# Fitting a helical minibinder to a Lysobacter LprI domain

A surface that mixes oily side chains with charged and polar ones poses a double problem: a binder must cover the former without stranding the latter, which give up water when buried. The target here, a lysozyme inhibitor LprI N-terminal domain-containing protein from an unclassified Lysobacter, presented such a surface, built mostly from helices. All structures and binding effects described here were computed, not measured.

Target sequence: MLLPILLAAATCGLPPDSNLDSVIAFGNSTSYPLGMKTCKQLFPEHSDAYDAALKEWKAANVDKVKAGRGIIAEEGRRTGVDTIGMIRDNQIWLDERLRAAPKEQQTNSCNQLLKEIRGDGDGDPASGSNG

Starting binder, 78 residues: MDKLEAVKEIIEELIALVSGNPDRERELRDMLSGKSPLSEVLLAYLLYNLSKRGIFIGDESKVKKLFEKLKEYFRKKQ

Predicted complex (target, then binder):
């Protein structure tokens, strides 16, 4: 019995769906503050709404973020890939594109990010798309 | 077929999507060439996040399709 458990741990991946939800939640815990920082710079009149949404999201997702951190840390030890750094750098790159975008696109993207953080988003299934 | 071969198309498309981010292109190319191990977690989150930010990439539908392919791979892996 112990050998199958050890082999399963050595072959860890994203299934079941709860692992994917946790990885997404952890990644969002890195990406959302960066995205909201950019949106606050672009639309300072909405800063209170952005801060409140992020605070509420963090409080609602503590357990998933903790679980996702563990999954990502284990894979990082096994692979040597700096996954957290790559997530952060990719979000910084997306934010640079947002700052260069036309005002209408900036407005739409920041509104969509706020809706996503609040859980009011485009209706992605809670099991697979919200962290 | 090994895990890298199964997701090779997804990695190649992701490299095209992050064009202009040379550090991310290099990391993904290292996975594709075998210089670095495959990071399924990184692929999953990058595709998820890009699927939500597709307006800046110009093909949100394509990114969402790639993410669904990756999820199917995870459900069927050997």
């Amino acid at each position: 019995m112990l050998l199958p458990i050890l082999l399963a741990a050595a072959t860890c991946g994203l299934p079941p769906d709860s692992n994917l939800d946790s990885v997404i939640a952890f990644g969002n815990s890195t990406s959302y503050p960066l995205g909201m920082k950019t949106c606050k710079q672009l639309f300072p009149e909405h800063s209170d709404a952005y801060d409140a949404a992020l605070k509420e999201w963090k409080a609602a997702n503590v357990d998933k973020v903790k679980a996702g951190r563990g999954i990502i840390a284990e894979e990082g030890r096994r692979t040597g890939v700096d996954t957290i750094g790559m997530i952060r750098d990719n979000q910084i790159w997306l934010d640079e594109r947002l700052r260069a975008a036309p005002k209408e696109q900036q407005t739409n993207s920041c509104n969509q990010l706020l809706k996503e953080i609040r859980g009011d988003g485009d209706g992605d299934p809670a099991s697979g798309s919200n962290g | 077929m090994d895990k890298l071969e199964a997701v090779k198309e997804i990695i190649e498309e992701l490299i095209a999507l992050v064009s202009g981010n040379p550090d991310r292109e290099r990391e993904l190319r290292d996975m594709l060439s075998g210089k670095s191990p495959l990071s399924e977690v990184l692929l999953a989150y990058l595709l998820y996040n890009l699927s939500k930010r597709g307006i800046f990439i110009g093909d949100e539908s394509k990114v969402k399709k790639l993410f669904e392919k990756l999820k199917e791979y995870f459900r069927k892996k050997q």

Each candidate was made from the best design so far and compared with it.

## E to W at position 27

Placed in the starting binder, E to W at position 27 shifted predicted binding favorably and was kept. Both side chains, in the second helix, lay against target M86, but an indole ring probably suited methionine better than a carboxylate did. Elsewhere, the backbone of binder L38 gained a hydrogen bond to target R78, while binder E40 and V41 lost their backbone bonds to target E75.

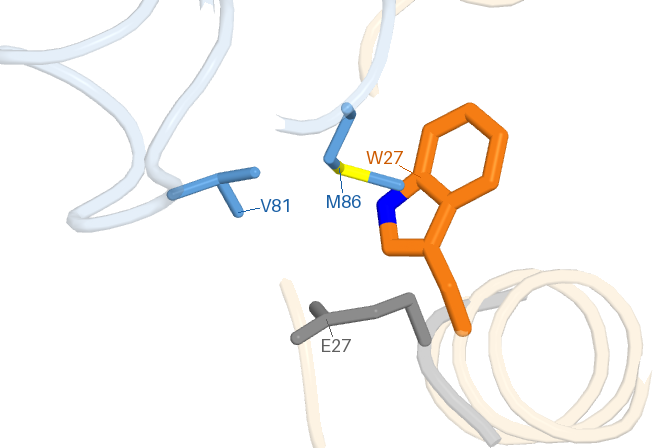
E to W at position 27 beside target V81 and M86, with the old side chain gray, the new one orange and target residues blue, as in all close-ups. Only one of the repeated predictions is pictured each time, with dashes for its possible hydrogen bonds; the text follows the consensus of the predictions, so the two can differ.

## S to A at position 39, L to I at position 42, I to V at position 57

These replacements greatly weakened predicted binding and were discarded. In the loop before the binder's third helix, A39 lacked the hydroxyl that had hydrogen-bonded to target E75. Within that helix, I42 kept target T83 but exchanged I87 for I72 and E75, and V57 lost target W93. The binder adopted a different pose, and no single replacement could be blamed.

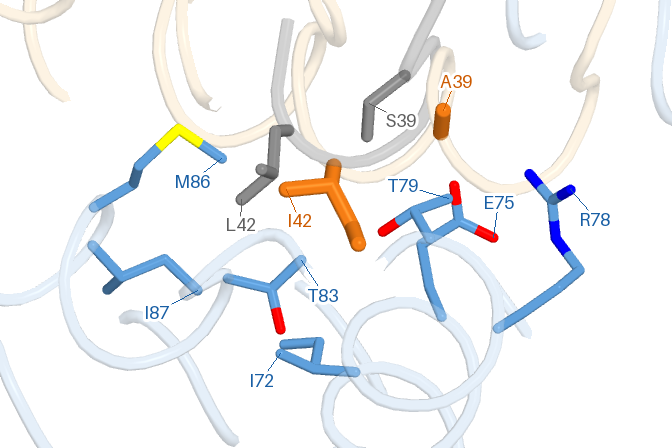
L to I at position 42 and S to A at position 39, with target I72, E75, T83 and I87.

## S to N at position 39, L to F at position 42, R to E at position 53

Edited this way, the binder was expected to bind less strongly, so the set was dropped. Binder N39 hydrogen-bonded to target T83 instead of E75, and F42 touched target M86 instead of I87. In the third helix, R53 had formed a salt bridge with target E116 and rested against L94 and L113. Glutamate lost all of these as the pose shifted, and charge repulsion may have contributed.

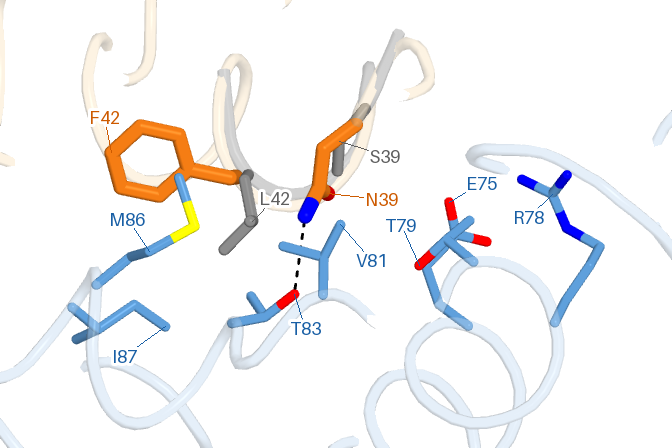
L to F at position 42 and S to N at position 39, with target E75, T83, M86 and I87.

## P to A at position 37, R to Y at position 53, F to H at position 74, R to I at position 75

Predicted binding strength seemed level with the best design so far, which was retained. Binder A37 still touched target T79. Binder Y53 and I75 gave up salt bridges to target E116 and D17, respectively, while H74, in the fourth helix, added hydrogen bonds to the backbone of target L14 and P15. Either gains offset losses, or those salt bridges were worth little.

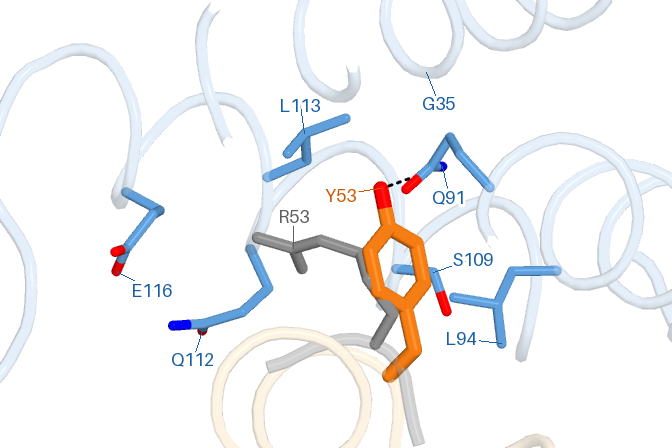
R to Y at position 53, with target L94, L113 and E116.

## F to I at position 56

F to I at position 56 caused a large unfavorable shift in predicted binding and was rejected. Late in the third helix, binder F56 had nestled among target L94, R97, L98 and S109, with a backbone hydrogen bond to R97. Isoleucine held no lasting contact, and the pose moved. Being hydrophobic was apparently not enough: a shorter side chain, branched next to the backbone, may have fitted this patch poorly.

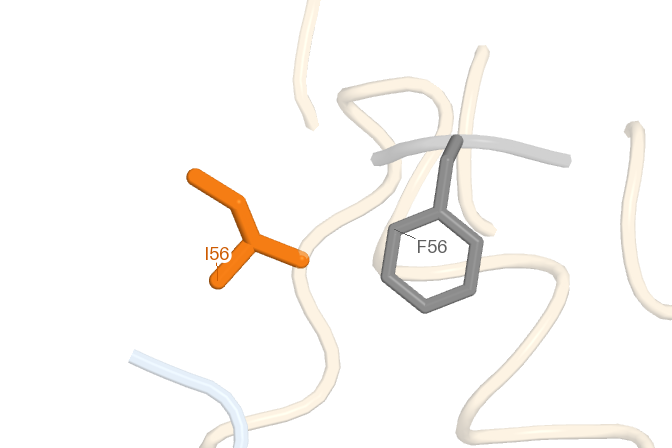
F to I at position 56, with the old binder laid onto the new pose and no target residue near enough to draw.

## V to A at position 41

V to A at position 41 weakened modelled binding and was not kept. Near the start of the third helix, binder V41 had touched target V23 and E75. Alanine reached only V23, and the pose shifted, suggesting that valine's two methyl groups had helped seat this version of the binder.

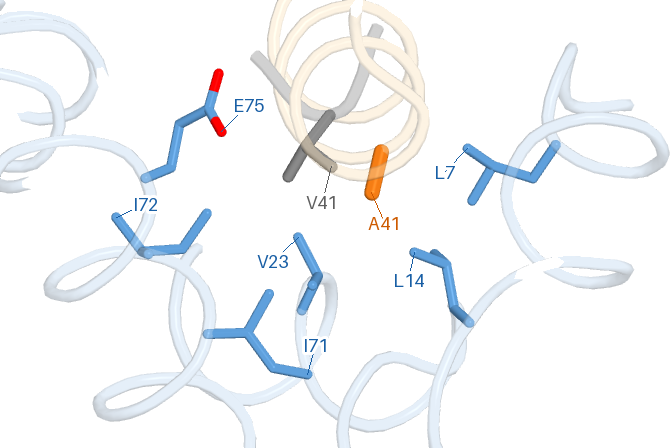
V to A at position 41, with target V23 and E75.

## L to E at position 38, L to F at position 50, I to V at position 57

With these replacements, the binder was predicted to bind less strongly, and they were set aside. Binder E38 lost the loop's backbone hydrogen bond to target R78. Binder F50 spread from target L94 onto N90 and W93, while V57 withdrew from W93. The larger ring's extra contacts were not enough to make the combination favorable.

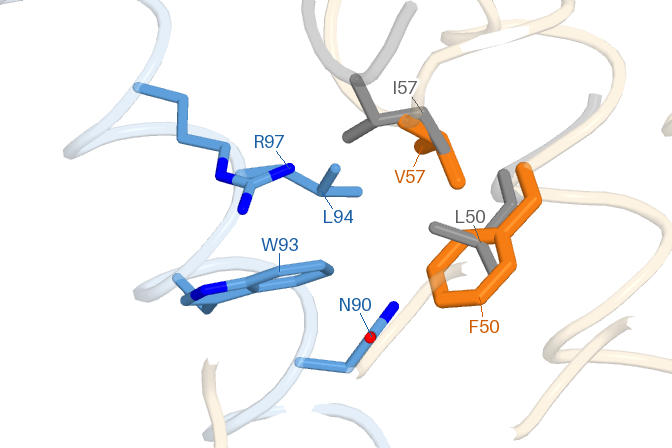
L to F at position 50 and I to V at position 57, with target N90, W93, L94 and R97.

## P to F at position 37, E to M at position 40, Y to H at position 45

Computed binding strength seemed far lower, and the candidate was abandoned. It could not be placed reliably on the target, so its contacts were unknown. Previously, binder P37 had touched target T79, and E40 had only grazed the target. Binder Y45, in the third helix, had lain against target I24, G27 and I87 while hydrogen-bonding to G27, N28 and S31. Disturbing that network was a plausible but unisolated cause.

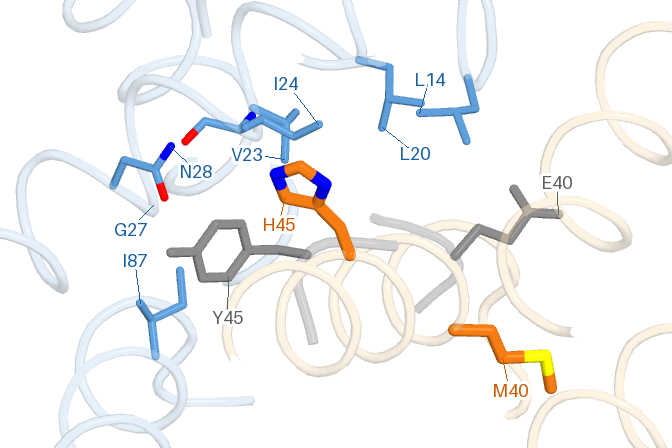
Y to H at position 45 and E to M at position 40, laid onto the earlier design's pose near target L14, I24, G27, N28 and I87.

## D to Q at position 23, L to F at position 70, F to L at position 74

Placed in the best design so far, these replacements shifted predicted binding favorably and were carried forward. Binder positions 23 and 70 had no persistent target contact before or after. Binder F74 had touched target L14, whereas L74 merely brushed P16. Elsewhere, binder F56 gained target Q105 and R53 lost target L113. The contacts did not explain the improvement.

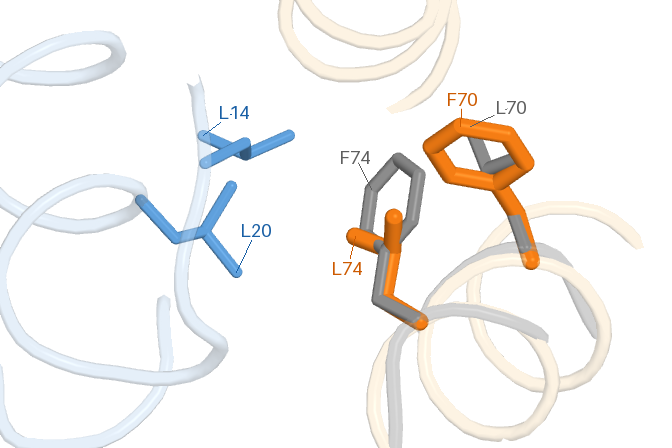
F to L at position 74 and L to F at position 70, with target L14 and L20.

## Y to W at position 45, K to N at position 52, F to L at position 56, F to Y at position 67

This set left predicted binding about as it was and was not adopted. Binder W45 covered target G27 and I87 without tyrosine's hydrogen bonds. Binder N52 stayed against target E116, and Y67 made only glancing contacts. Unlike the earlier isoleucine, binder L56 touched target L94 and L98 and made a backbone hydrogen bond to R97. Leucine branches at the same carbon as phenylalanine, which may explain why it was tolerated in this combination.

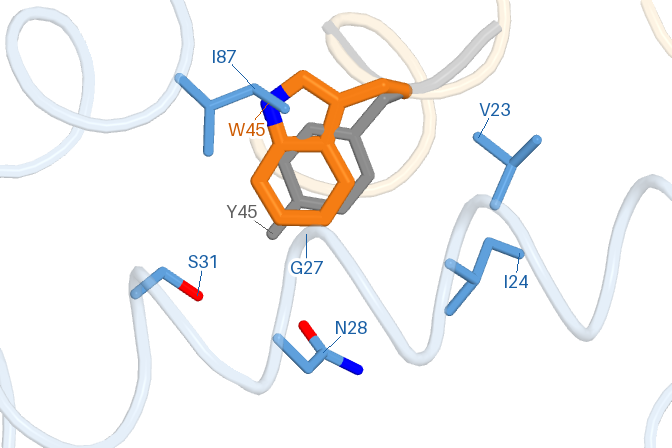
Y to W at position 45, with target I24, G27, N28, S31 and I87.

## Y to K at position 45, E to Q at position 60, S to E at position 61

So edited, the binder was expected to bind less strongly, and the replacements were dropped. Binder K45 still touched target G27 and I87 and hydrogen-bonded to N28 and S31, but it lost I24 and the bonds to the target backbone. Binder positions 60 and 61, in the fourth helix, made no sustained target contact in either form, so suspicion fell on the lysine.

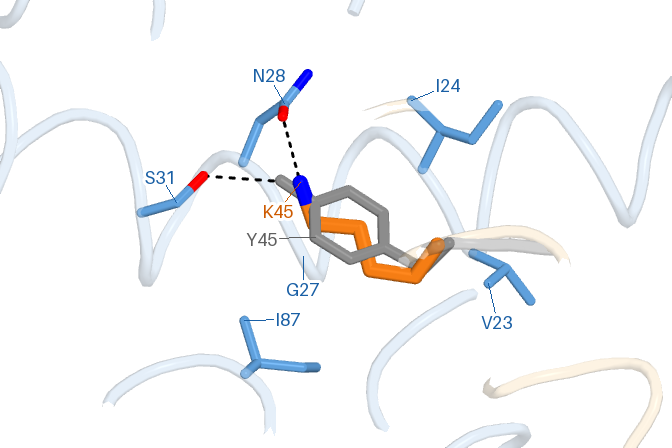
Y to K at position 45, from the candidate also changed at 60 and 61, with target I24, G27, N28 and S31.

## Y to K at position 45, I to V at position 57, S to E at position 61

Predicted binding strength seemed far lower than for the best design so far, which stood. Binder K45 and E61 behaved as in the previous candidate, while V57 again lost target W93. The steeper decline suggested that isoleucine's extra carbon mattered for reaching that ring, although this replacement was never tested alone.

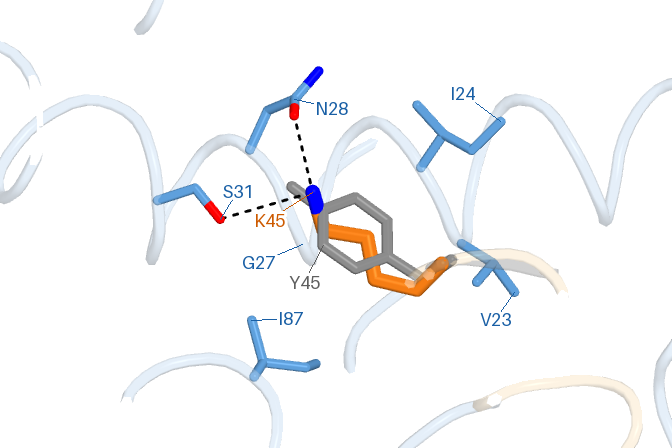
Y to K at position 45, from the candidate also changed at 57 and 61, with target I24, G27, N28 and I87.

## Y to K at position 45

Alone, Y to K at position 45 shifted predicted binding unfavorably and was rejected. Binder K45 again kept hydrogen bonds to target N28 and S31 while losing I24 and the backbone bonds. Since tryptophan had been tolerated in combination without any such bonds, a broad ring may have mattered more here than hydrogen bonding. Partly burying a charge could also have been costly.

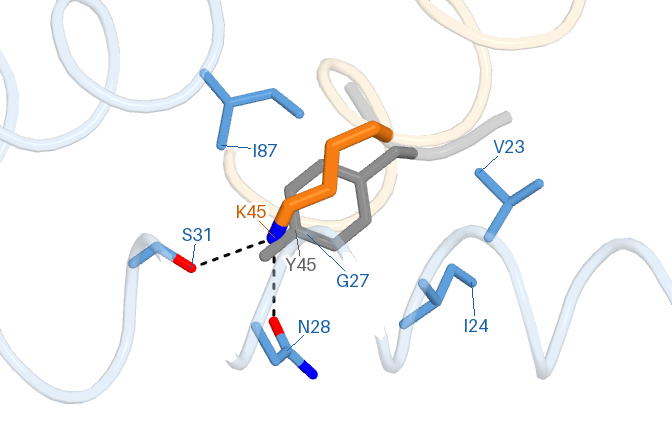
Y to K at position 45 alone, with target I24, G27, N28, S31 and I87.

## A to G at position 44, L to Q at position 46, K to Y at position 71

Together these weakened modelled binding and were discarded. Binder G44 lost a faint contact with target L20, Q46 gained a hydrogen bond to target N90, and Y71 added target L6 to its contact with L20. Elsewhere, binder N49 switched its hydrogen bond from target Q91 to N90, and binder G20 lost a backbone bond to target W93. Glycine's flexibility may also have destabilized the third helix.

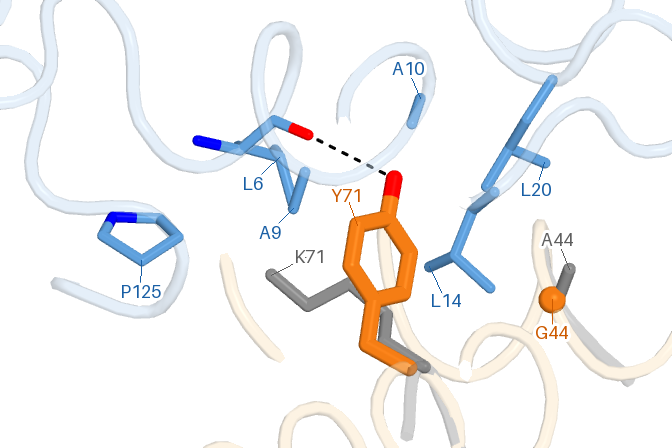
K to Y at position 71 and A to G at position 44, with target L6 and L20.

## A to K at position 16, V to I at position 18, V to A at position 41, L to I at position 46

With these replacements, the binder was predicted to bind more strongly, and it became the best design so far. In the first helix, binder K16 made no lasting target contact and I18 stayed against target W93. Binder I46 settled against target N90, which leucine had only skimmed.

Binder A41 kept target V23, exchanged I71 and I72 for L14, and, like neighboring E40, gained a backbone hydrogen bond to target E75. Binder S39 lost its bond to that glutamate. Alanine had been unfavorable alone in an earlier design, so its effect probably depended on the surrounding sequence.

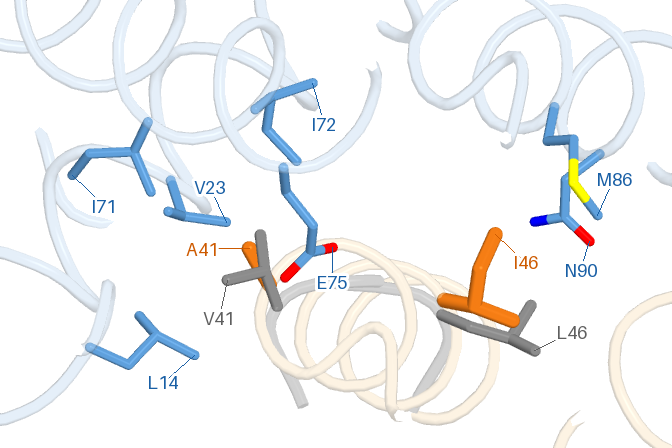
V to A at position 41 and L to I at position 46, with target L14, V23, E75 and N90.

## K to H at position 3

Predicted binding strength for K to H at position 3 seemed unchanged, and lysine was retained. Neither residue, early in the first helix, engaged the target consistently. Binder L38 lost its backbone hydrogen bond to target R78 without evident cost.

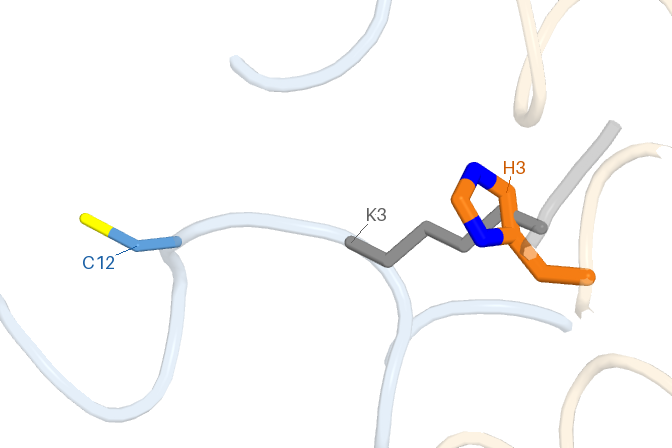
K to H at position 3, with target C12.

## A to I at position 41

A to I at position 41 shifted predicted binding unfavorably, so alanine stayed. Isoleucine added contact with target I71, and binder S39 regained its hydrogen bond to target E75. However, binder positions 40, 41 and 42 all lost their backbone bonds to E75. The first turn of a helix exposes amide NH groups that suit a carboxylate, and the bulkier side chain may have held them out of reach.

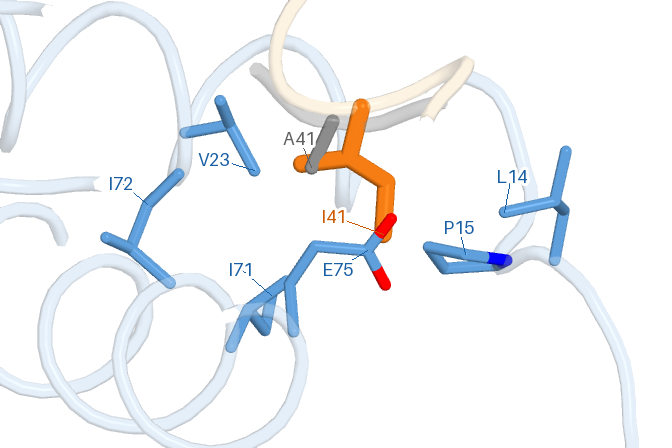
A to I at position 41, with target L14, V23, I71 and E75.

## The final design and what the target favored

The best design overall carried K16, I18, Q23, W27, A41, I46, F70 and L74. Its predicted binding was far better than that of the starting binder, and its interface was modelled with confidence.

Final sequence: MDKLEAVKEIIEELIKLISGNPQRERWLRDMLSGKSPLSEALLAYILYNLSKRGIFIGDESKVKKLFEKFKEYLRKKQ

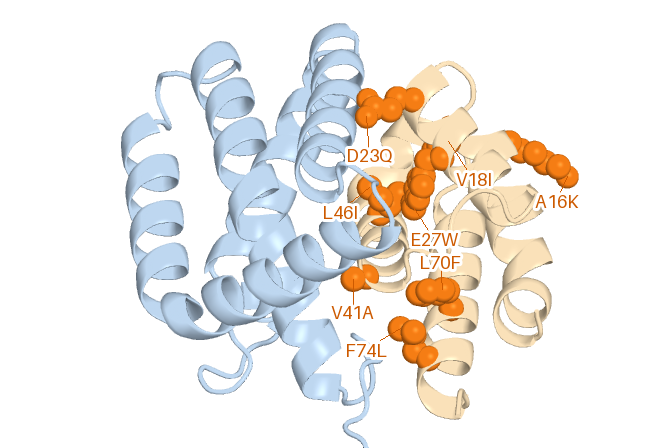
The final complex, with the target pale blue, the binder pale orange and side chains that differ from the start as orange spheres.

The predictions favored an interface carried by the binder's third helix. Position 45 preferred a broad aromatic ring over target G27 and I87, with tyrosine also bonding to N28 and S31. Position 56 suited phenylalanine against target R97 and L98, or leucine in one combination. Binder L42 covered target T83, M86 and I87, while I18 and I57 met target W93. From the second helix, tryptophan was favored over glutamate at position 27, against target M86.

At the start of the third helix, the predictions favored backbone hydrogen bonds to target E75, with alanine at position 41 in the final sequence context. They argued against isoleucine at 41 or 56, lysine at 45 and, less certainly, valine at 57 or glutamate at 53, facing target E116.